Designing a minibinder against a DUF1684 protein

A surface that mixes aromatic and other nonpolar groups with charged side chains poses a chemical problem: a binder must cover the greasy parts without stripping water from charges it cannot pair. Here that surface belongs to a DUF1684 domain-containing protein from Microbacteriaceae, and the binder has 78 residues. All structures and binding effects are computed, not measured.

Target sequence: MRREPDHGRALRPLRHVAPHGVTRRRPAETGGYGVGMSESDFETEWRQWQETRWQAASAPHGTAALLHTHWLAAEATEFDGAPGRWRADGARIIGDSLPDRDTVHLAPGEEVEIDGVRLRGLDRDGSLALRVIDPDAPSRASLAGIEAYPPSLDRVVSGRFTPAAAGSTLDVTSVDGHESSAELGGTIDLEIDGVAVALTVTRDAFGLSAVLADATSGDESYRFRFLRVPEPDADGLVAVDFNRAFLPPCAFSDQYVCPLPPVGNRWPVALRAGERRATRHPVAGTGAGADELGESAA

Starting binder: MKLKDIKKNPKILEKLKKILIEKYGMTEEDAEDLIENLFGREEFIDSFLEKTIDGDLENNPEQQEQLLEFGAFLLSPY

A model of the two together, with the target as the first chain:
Amino acid sequence: MRREPDHGRALRPLRHVAPHGVTRRRPAETGGYGVGMSESDFETEWRQWQETRWQAASAPHGTAALLHTHWLAAEATEFDGAPGRWRADGARIIGDSLPDRDTVHLAPGEEVEIDGVRLRGLDRDGSLALRVIDPDAPSRASLAGIEAYPPSLDRVVSGRFTPAAAGSTLDVTSVDGHESSAELGGTIDLEIDGVAVALTVTRDAFGLSAVLADATSGDESYRFRFLRVPEPDADGLVAVDFNRAFLPPCAFSDQYVCPLPPVGNRWPVALRAGERRATRHPVAGTGAGADELGESAA
Amino acid sequence: MKLKDIKKNPKILEKLKKILIEKYGMTEEDAEDLIENLFGREEFIDSFLEKTIDGDLENNPEQQEQLLEFGAFLLSPY
Repeated sequence: MRREPDHGRALRPLRHVAPHGVTRRRPAETGGYGVGMSESDFETEWRQWQETRWQAASAPHGTAALLHTHWLAAEATEFDGAPGRWRADGARIIGDSLPDRDTVHLAPGEEVEIDGVRLRGLDRDGSLALRVIDPDAPSRASLAGIEAYPPSLDRVVSGRFTPAAAGSTLDVTSVDGHESSAELGGTIDLEIDGVAVALTVTRDAFGLSAVLADATSGDESYRFRFLRVPEPDADGLVAVDFNRAFLPPCAFSDQYVCPLPPVGNRWPVALRAGERRATRHPVAGTGAGADELGESAA
Repeated sequence: MKLKDIKKNPKILEKLKKILIEKYGMTEEDAEDLIENLFGREEFIDSFLEKTIDGDLENNPEQQEQLLEFGAFLLSPY
């Protein structure tokens, strides 16, 4: 009885599914925040959201377990952390010379599990990669928690949405310099501590989202954060909950290729809301970053 | 409750799909693909269900949404 470890049908990742992609729990259709909600309920819901974040980040094959992203060529090659030899063949990923199994064929987003390690396909604009997802990854082993600012109702901020013209796009640069484009949703005009700002939002399968840096970014908080934004009402009004700003996967492993904030989303104000940083277990020689525990080859 | 119990219950599957379509604006095809990709992560789903869901997922929209939020974090394309 031989079964592909990929748990049934091979599925591609949906190219419009965004991974800054956790949707915020919608308030009741009456606009919910502050109306009929106690401060205790608000904090309780925020803590439940934080638990979900932690479970996804710390899981054995979760966000922090990404050990390698290996970009593939047509010539089969051995890759660190993966058994066998792997190559790209058109839109497919081919694994040969594997212990105790026949040739593996992966579409992007599909995976196979070998000895507790998951090997997952990735397609970024036609470039294929093999991801090695390993519970023993140093990035997971060193992870101690997700630090966040205390949640505050004054960081639930009303704004006015101006939609972009249909078909509009936003140029996106990723952390590794890759250029791509996203569907532009529009902008949300807001005020933070008396300072007018505008939030550029993109649209994906999960609705509106943003990549955001503020005055704390790279200092008190990670380089940038992701944010989901609820659909604006018929008048263009929207409540943006910055307490739900969350760390990109890049905060948990340097093997992700996250989008950078567009220039308009690099704000001069300090939000001091949402997730701040991934915390790491202490190590000898603590003057360096937390990642140094497991990075022997560098 | 285990993922195998969810896979056998068409009412739960339809409710999850309905959330993705109605709240998140997904097409039916995209919602089905997301659910299938998420359910391919059986170890994580079983662990999440054991720790978070109180065994009546079919009748608890909040827990249905929590499961989908968990899945969206796991299915990062970046």

Each mutant is made from the incumbent, the best binder so far, and compared with it.

1. What is the verdict on S76K? Prediction: detrimental. The binder's loop residue Ser76 only grazes target Pro19, Pro249 and Tyr256. With lysine there, the complex cannot be modelled with confidence, so no new contacts explain the loss. The starting design remains the incumbent.

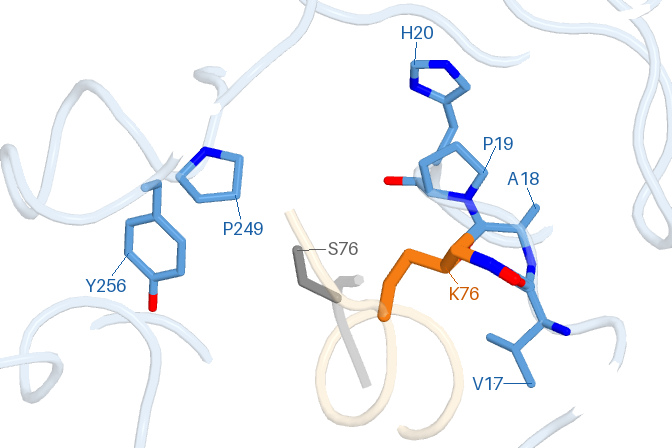
S76K near target Pro19, Pro249 and Tyr256, with the old side chain gray, the new one orange and target residues blue. Each close-up shows one of several predicted models, with close polar atoms joined by dashes; the discussion ignores those that don't recur across predictions.

2. How should N37M bind relative to the incumbent? Prediction: likely comparably. In binder helix 3, Asn37 hydrogen-bonds to the backbone of target Arg12. Methionine lacks the amide and finds no lasting partner, while binder Glu29 gains a salt bridge to target Arg3. The hydrogen bond seems either dispensable or compensated for, and Asn37 stays.

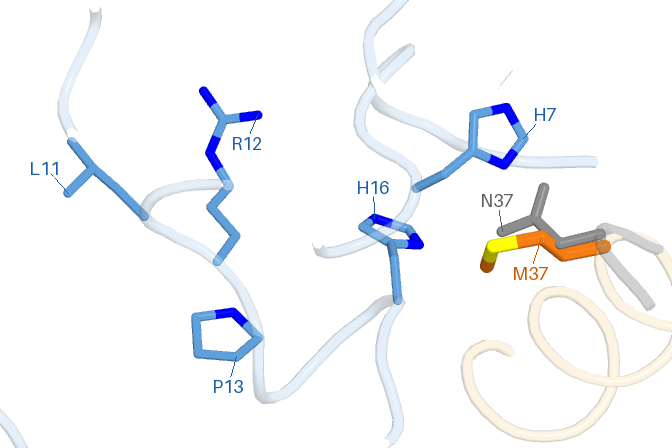
N37M with target Leu11, Arg12 and Pro13.

3. Might Y78L bind the target more poorly? Prediction: yes, far more poorly. The binder's terminal Tyr78 lies against target Pro19, His20, Phe226, Cys258 and Pro259, and its backbone hydrogen-bonds to target Arg131 and Val257. The leucine mutant has no reliable bound arrangement. The broad ring probably fits these aromatic and proline surfaces and holds the backbone in place. Tyr78 is kept.

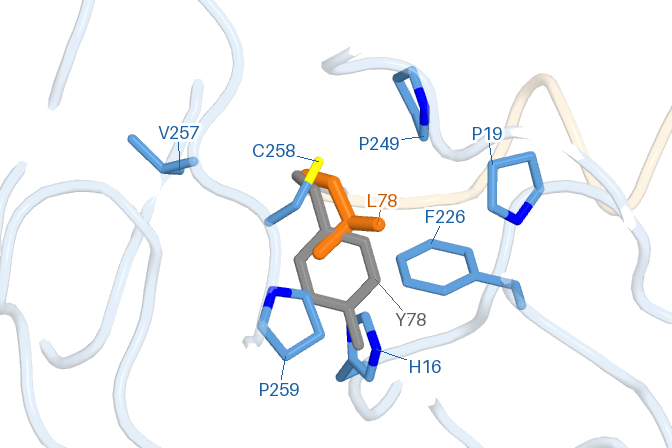
Y78L with target Phe226, Val257, Cys258 and Pro259.

4. Does L34F make the binder less sticky toward the target? Prediction: no, stickier. Leucine and phenylalanine at this helix 3 position both rest on target Phe206, but a ring may offer it a broader face. The binder shifts, its Glu69 gaining a hydrogen bond to target Trp49 and its tail leaving target Pro19, so the benefit may not be purely local. L34F is carried forward.

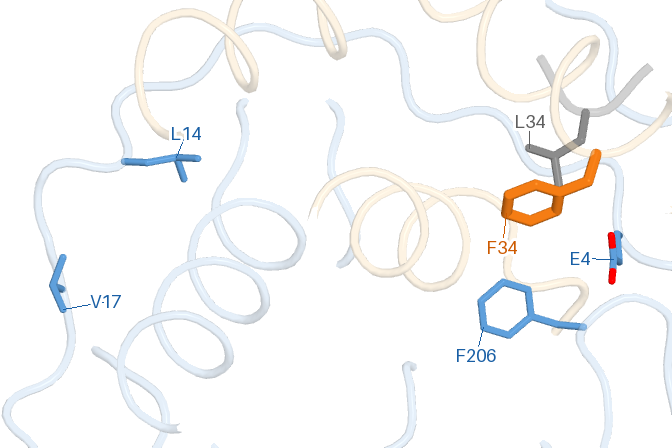
L34F with target Leu14, Val17 and Phe206.

5. What is the likely effect of S76K on the L34F incumbent? Prediction: a loss in binding. Binder Ser76 just brushes target Pro249, whereas lysine forms a salt bridge with target Asp204 in a shifted pose. That pairing may not repay the cost of ordering and partly desolvating a long, charged side chain. The mutant is set aside.

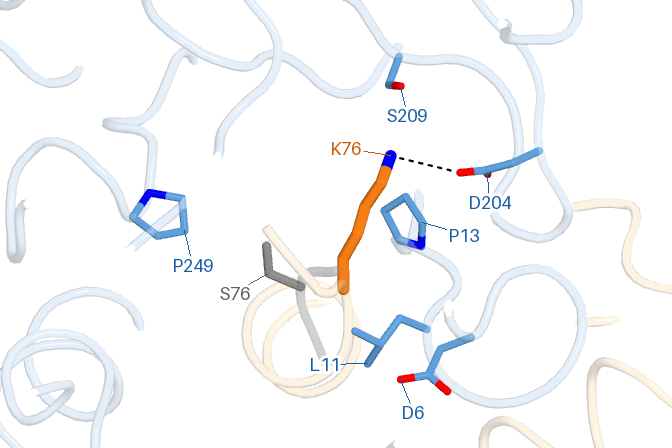
S76K with target Asp204, Ser209 and Pro249.

6. What is the verdict on Q66S? Prediction: neutral. Gln66 in binder helix 5 makes only faint contact with target Gln48 and Thr52. Serine hydrogen-bonds to that glutamine, but the pose moves and binder Leu74 leaves target Ala56. A hydrogen bond that replaces one to water often brings little net gain. Gln66 stays.

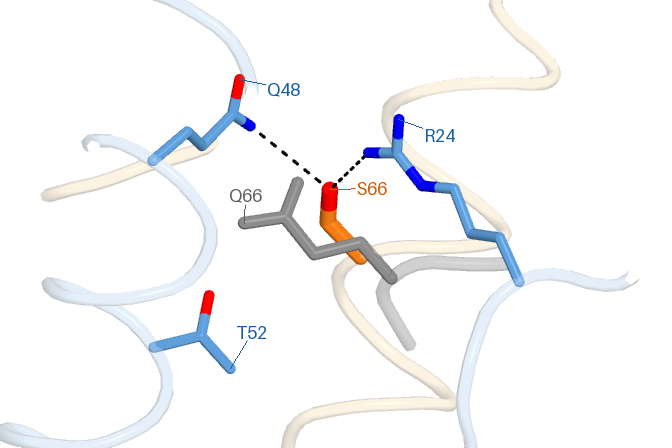
Q66S with target Gln48 and Thr52.

7. How should F73W compare with the incumbent? Prediction: binding is likely impaired. Phe73 in binder helix 5 nestles among target Trp49, Thr52, Arg53, Ala56 and Phe246. Tryptophan keeps the helical partners but loses Phe246, and binder Phe70 and Leu74 also lose packing. The larger ring seems to disturb how the helices meet, and Phe73 is retained.

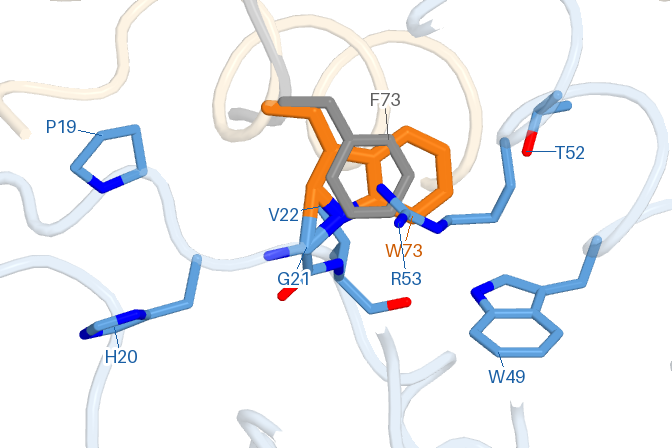
F73W with target Trp49, Thr52 and Arg53.

8. Might A72E weaken binding? Prediction: no, binding should be similar. Ala72 in binder helix 5 touches target Phe206. Glutamate preserves this and adds a salt bridge to target Arg228. However, the shifted pose brings binder Arg41 near the like-charged target Arg118 and parts binder Glu69 from target Trp49, possibly cancelling the gain. Ala72 stays.

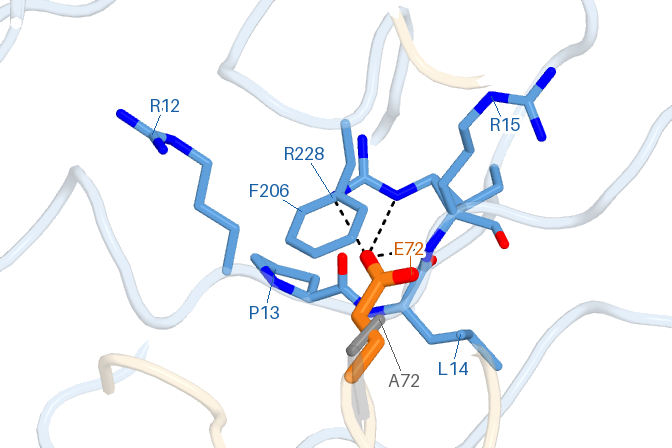
A72E with target Phe206 and Arg228.

9. Is the binder less sticky with F48L? Prediction: no, about equally sticky. Phe48 in binder helix 4 leans on target Gln55, which leucine hardly reaches. Meanwhile, binder Glu69 trades its hydrogen bond with target Trp49 for a salt bridge with target Arg244. Packing a ring against this polar side chain may be worth little. The incumbent stands.

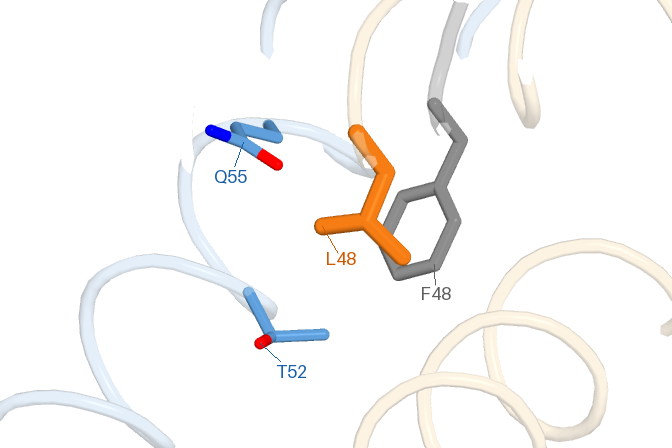
F48L with target Thr52 and Gln55.

10. What is the likely effect of K51Y? Prediction: a loss in binding. Lys51 in binder helix 4 skims target Gln55, while tyrosine settles against target Gln48 and Glu51. As the binder moves, its Glu43 loses a salt bridge to target Arg118 and its Phe44 leaves target His61. The new packing apparently costs more elsewhere than it supplies. Lys51 is kept.

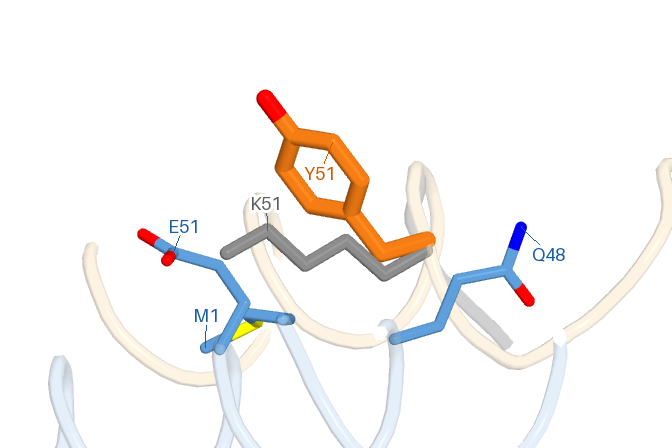
K51Y with target Gln48 and Glu51, the old binder laid onto the new pose.

11. What is the verdict on L75H? Prediction: neutral. Leu75 in binder helix 5 has no persistent target partner. Histidine makes glancing contact with target Phe206, while binder Ala72 slips off that ring. Neither side chain at position 75 engages the target much here, which may explain the tolerance. Leu75 stays.

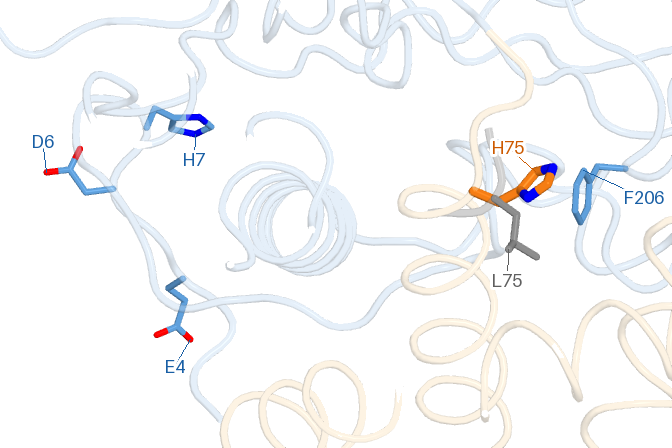
L75H with target Asp6, His7 and Phe206.

12. How should F44L bind relative to the incumbent? Prediction: likely far better. Phe44 in binder helix 4 contacts target Ala59, His61 and Gly62, and leucine keeps the alanine and histidine in an adjusted pose. No added contact explains so large a gain, though a smaller, branched side chain may sit more comfortably against this loop. The incumbent becomes L34F/F44L.

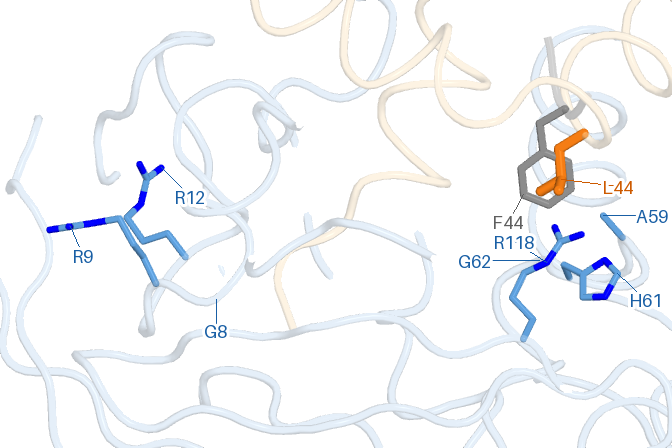
F44L with target Ala59, His61 and Gly62.

13. Might P77V bind more poorly? Prediction: yes, much poorer binding is expected. Pro77 in the binder's tail lightly touches target Leu122, and valine adds only a faint contact with target Arg131. The pose shifts, and binder Phe48 leaves target Thr52. These changes hardly account for the size of the loss; proline's restricted backbone may help position binder Tyr78. Pro77 is retained.

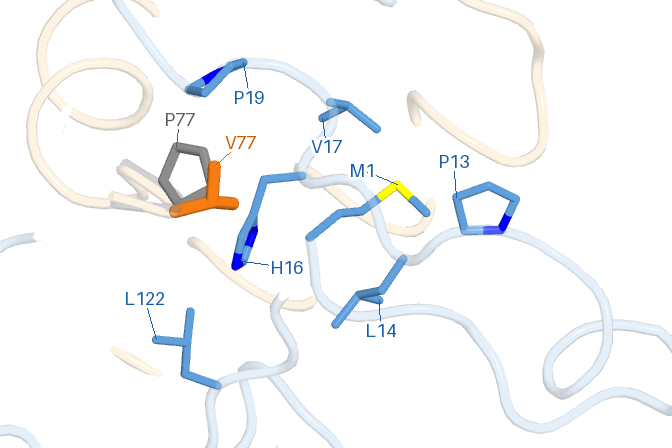
P77V with target Val17, Pro19 and Leu122.

14. Does S76K make the L34F/F44L incumbent less sticky? Prediction: no, stickier. Binder Ser76 scarcely meets target Pro249, but lysine pairs with target Asp204, lies along target Phe206 and hydrogen-bonds to target Ser209. Binder Lys23 also gains a backbone hydrogen bond to target Glu231. Mutant 5 has the same salt bridge yet fares worse than its parent, so that pairing alone is insufficient. The two mutants differ only by F44L, which may permit a pose that accommodates both lysine's hydrocarbon stem and its charged tip. S76K is carried forward.

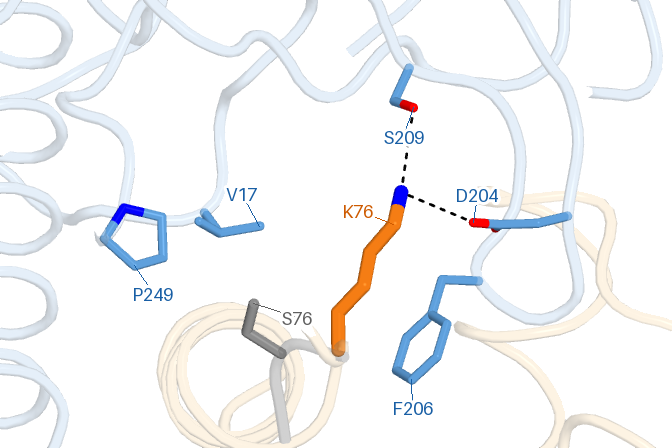
S76K with target Asp204, Phe206 and Ser209.

The best design overall is L34F/F44L/S76K. It is predicted to bind far better than the start, and its interface is modelled with confidence.

Final binder: MKLKDIKKNPKILEKLKKILIEKYGMTEEDAEDFIENLFGREELIDSFLEKTIDGDLENNPEQQEQLLEFGAFLLKPY

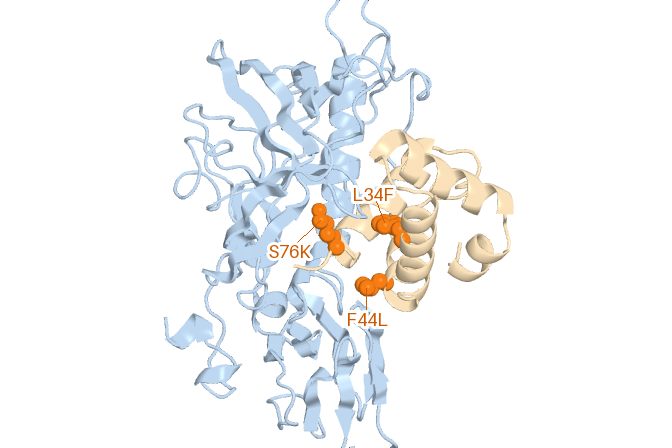
The final complex, with the target pale blue, the binder pale orange and the L34F/F44L/S76K side chains as orange spheres.

What does this target want from a binder? The predictions favor nonpolar side chains sized to their sites: binder Phe34 against target Phe206, binder Leu44 beside target His61, and binder Phe73 against the target's Trp49-to-Ala56 helical stretch and Phe246. In the binder's tail they favor rigid Pro77 followed by aromatic Tyr78, which meets target Phe226, Pro249 and Pro259. Binder Lys76, facing target Asp204 and Ser209, is favored only in the background containing both Phe34 and Leu44.

The predictions argue against tryptophan at binder position 73, tyrosine at 51, valine at 77 and leucine at 78, while the mutations tried at 37, 48, 66, 72 and 75 make little difference. An extra hydrogen bond or salt bridge does not ensure better predicted binding, so each is best judged together with what changes across the rest of the interface.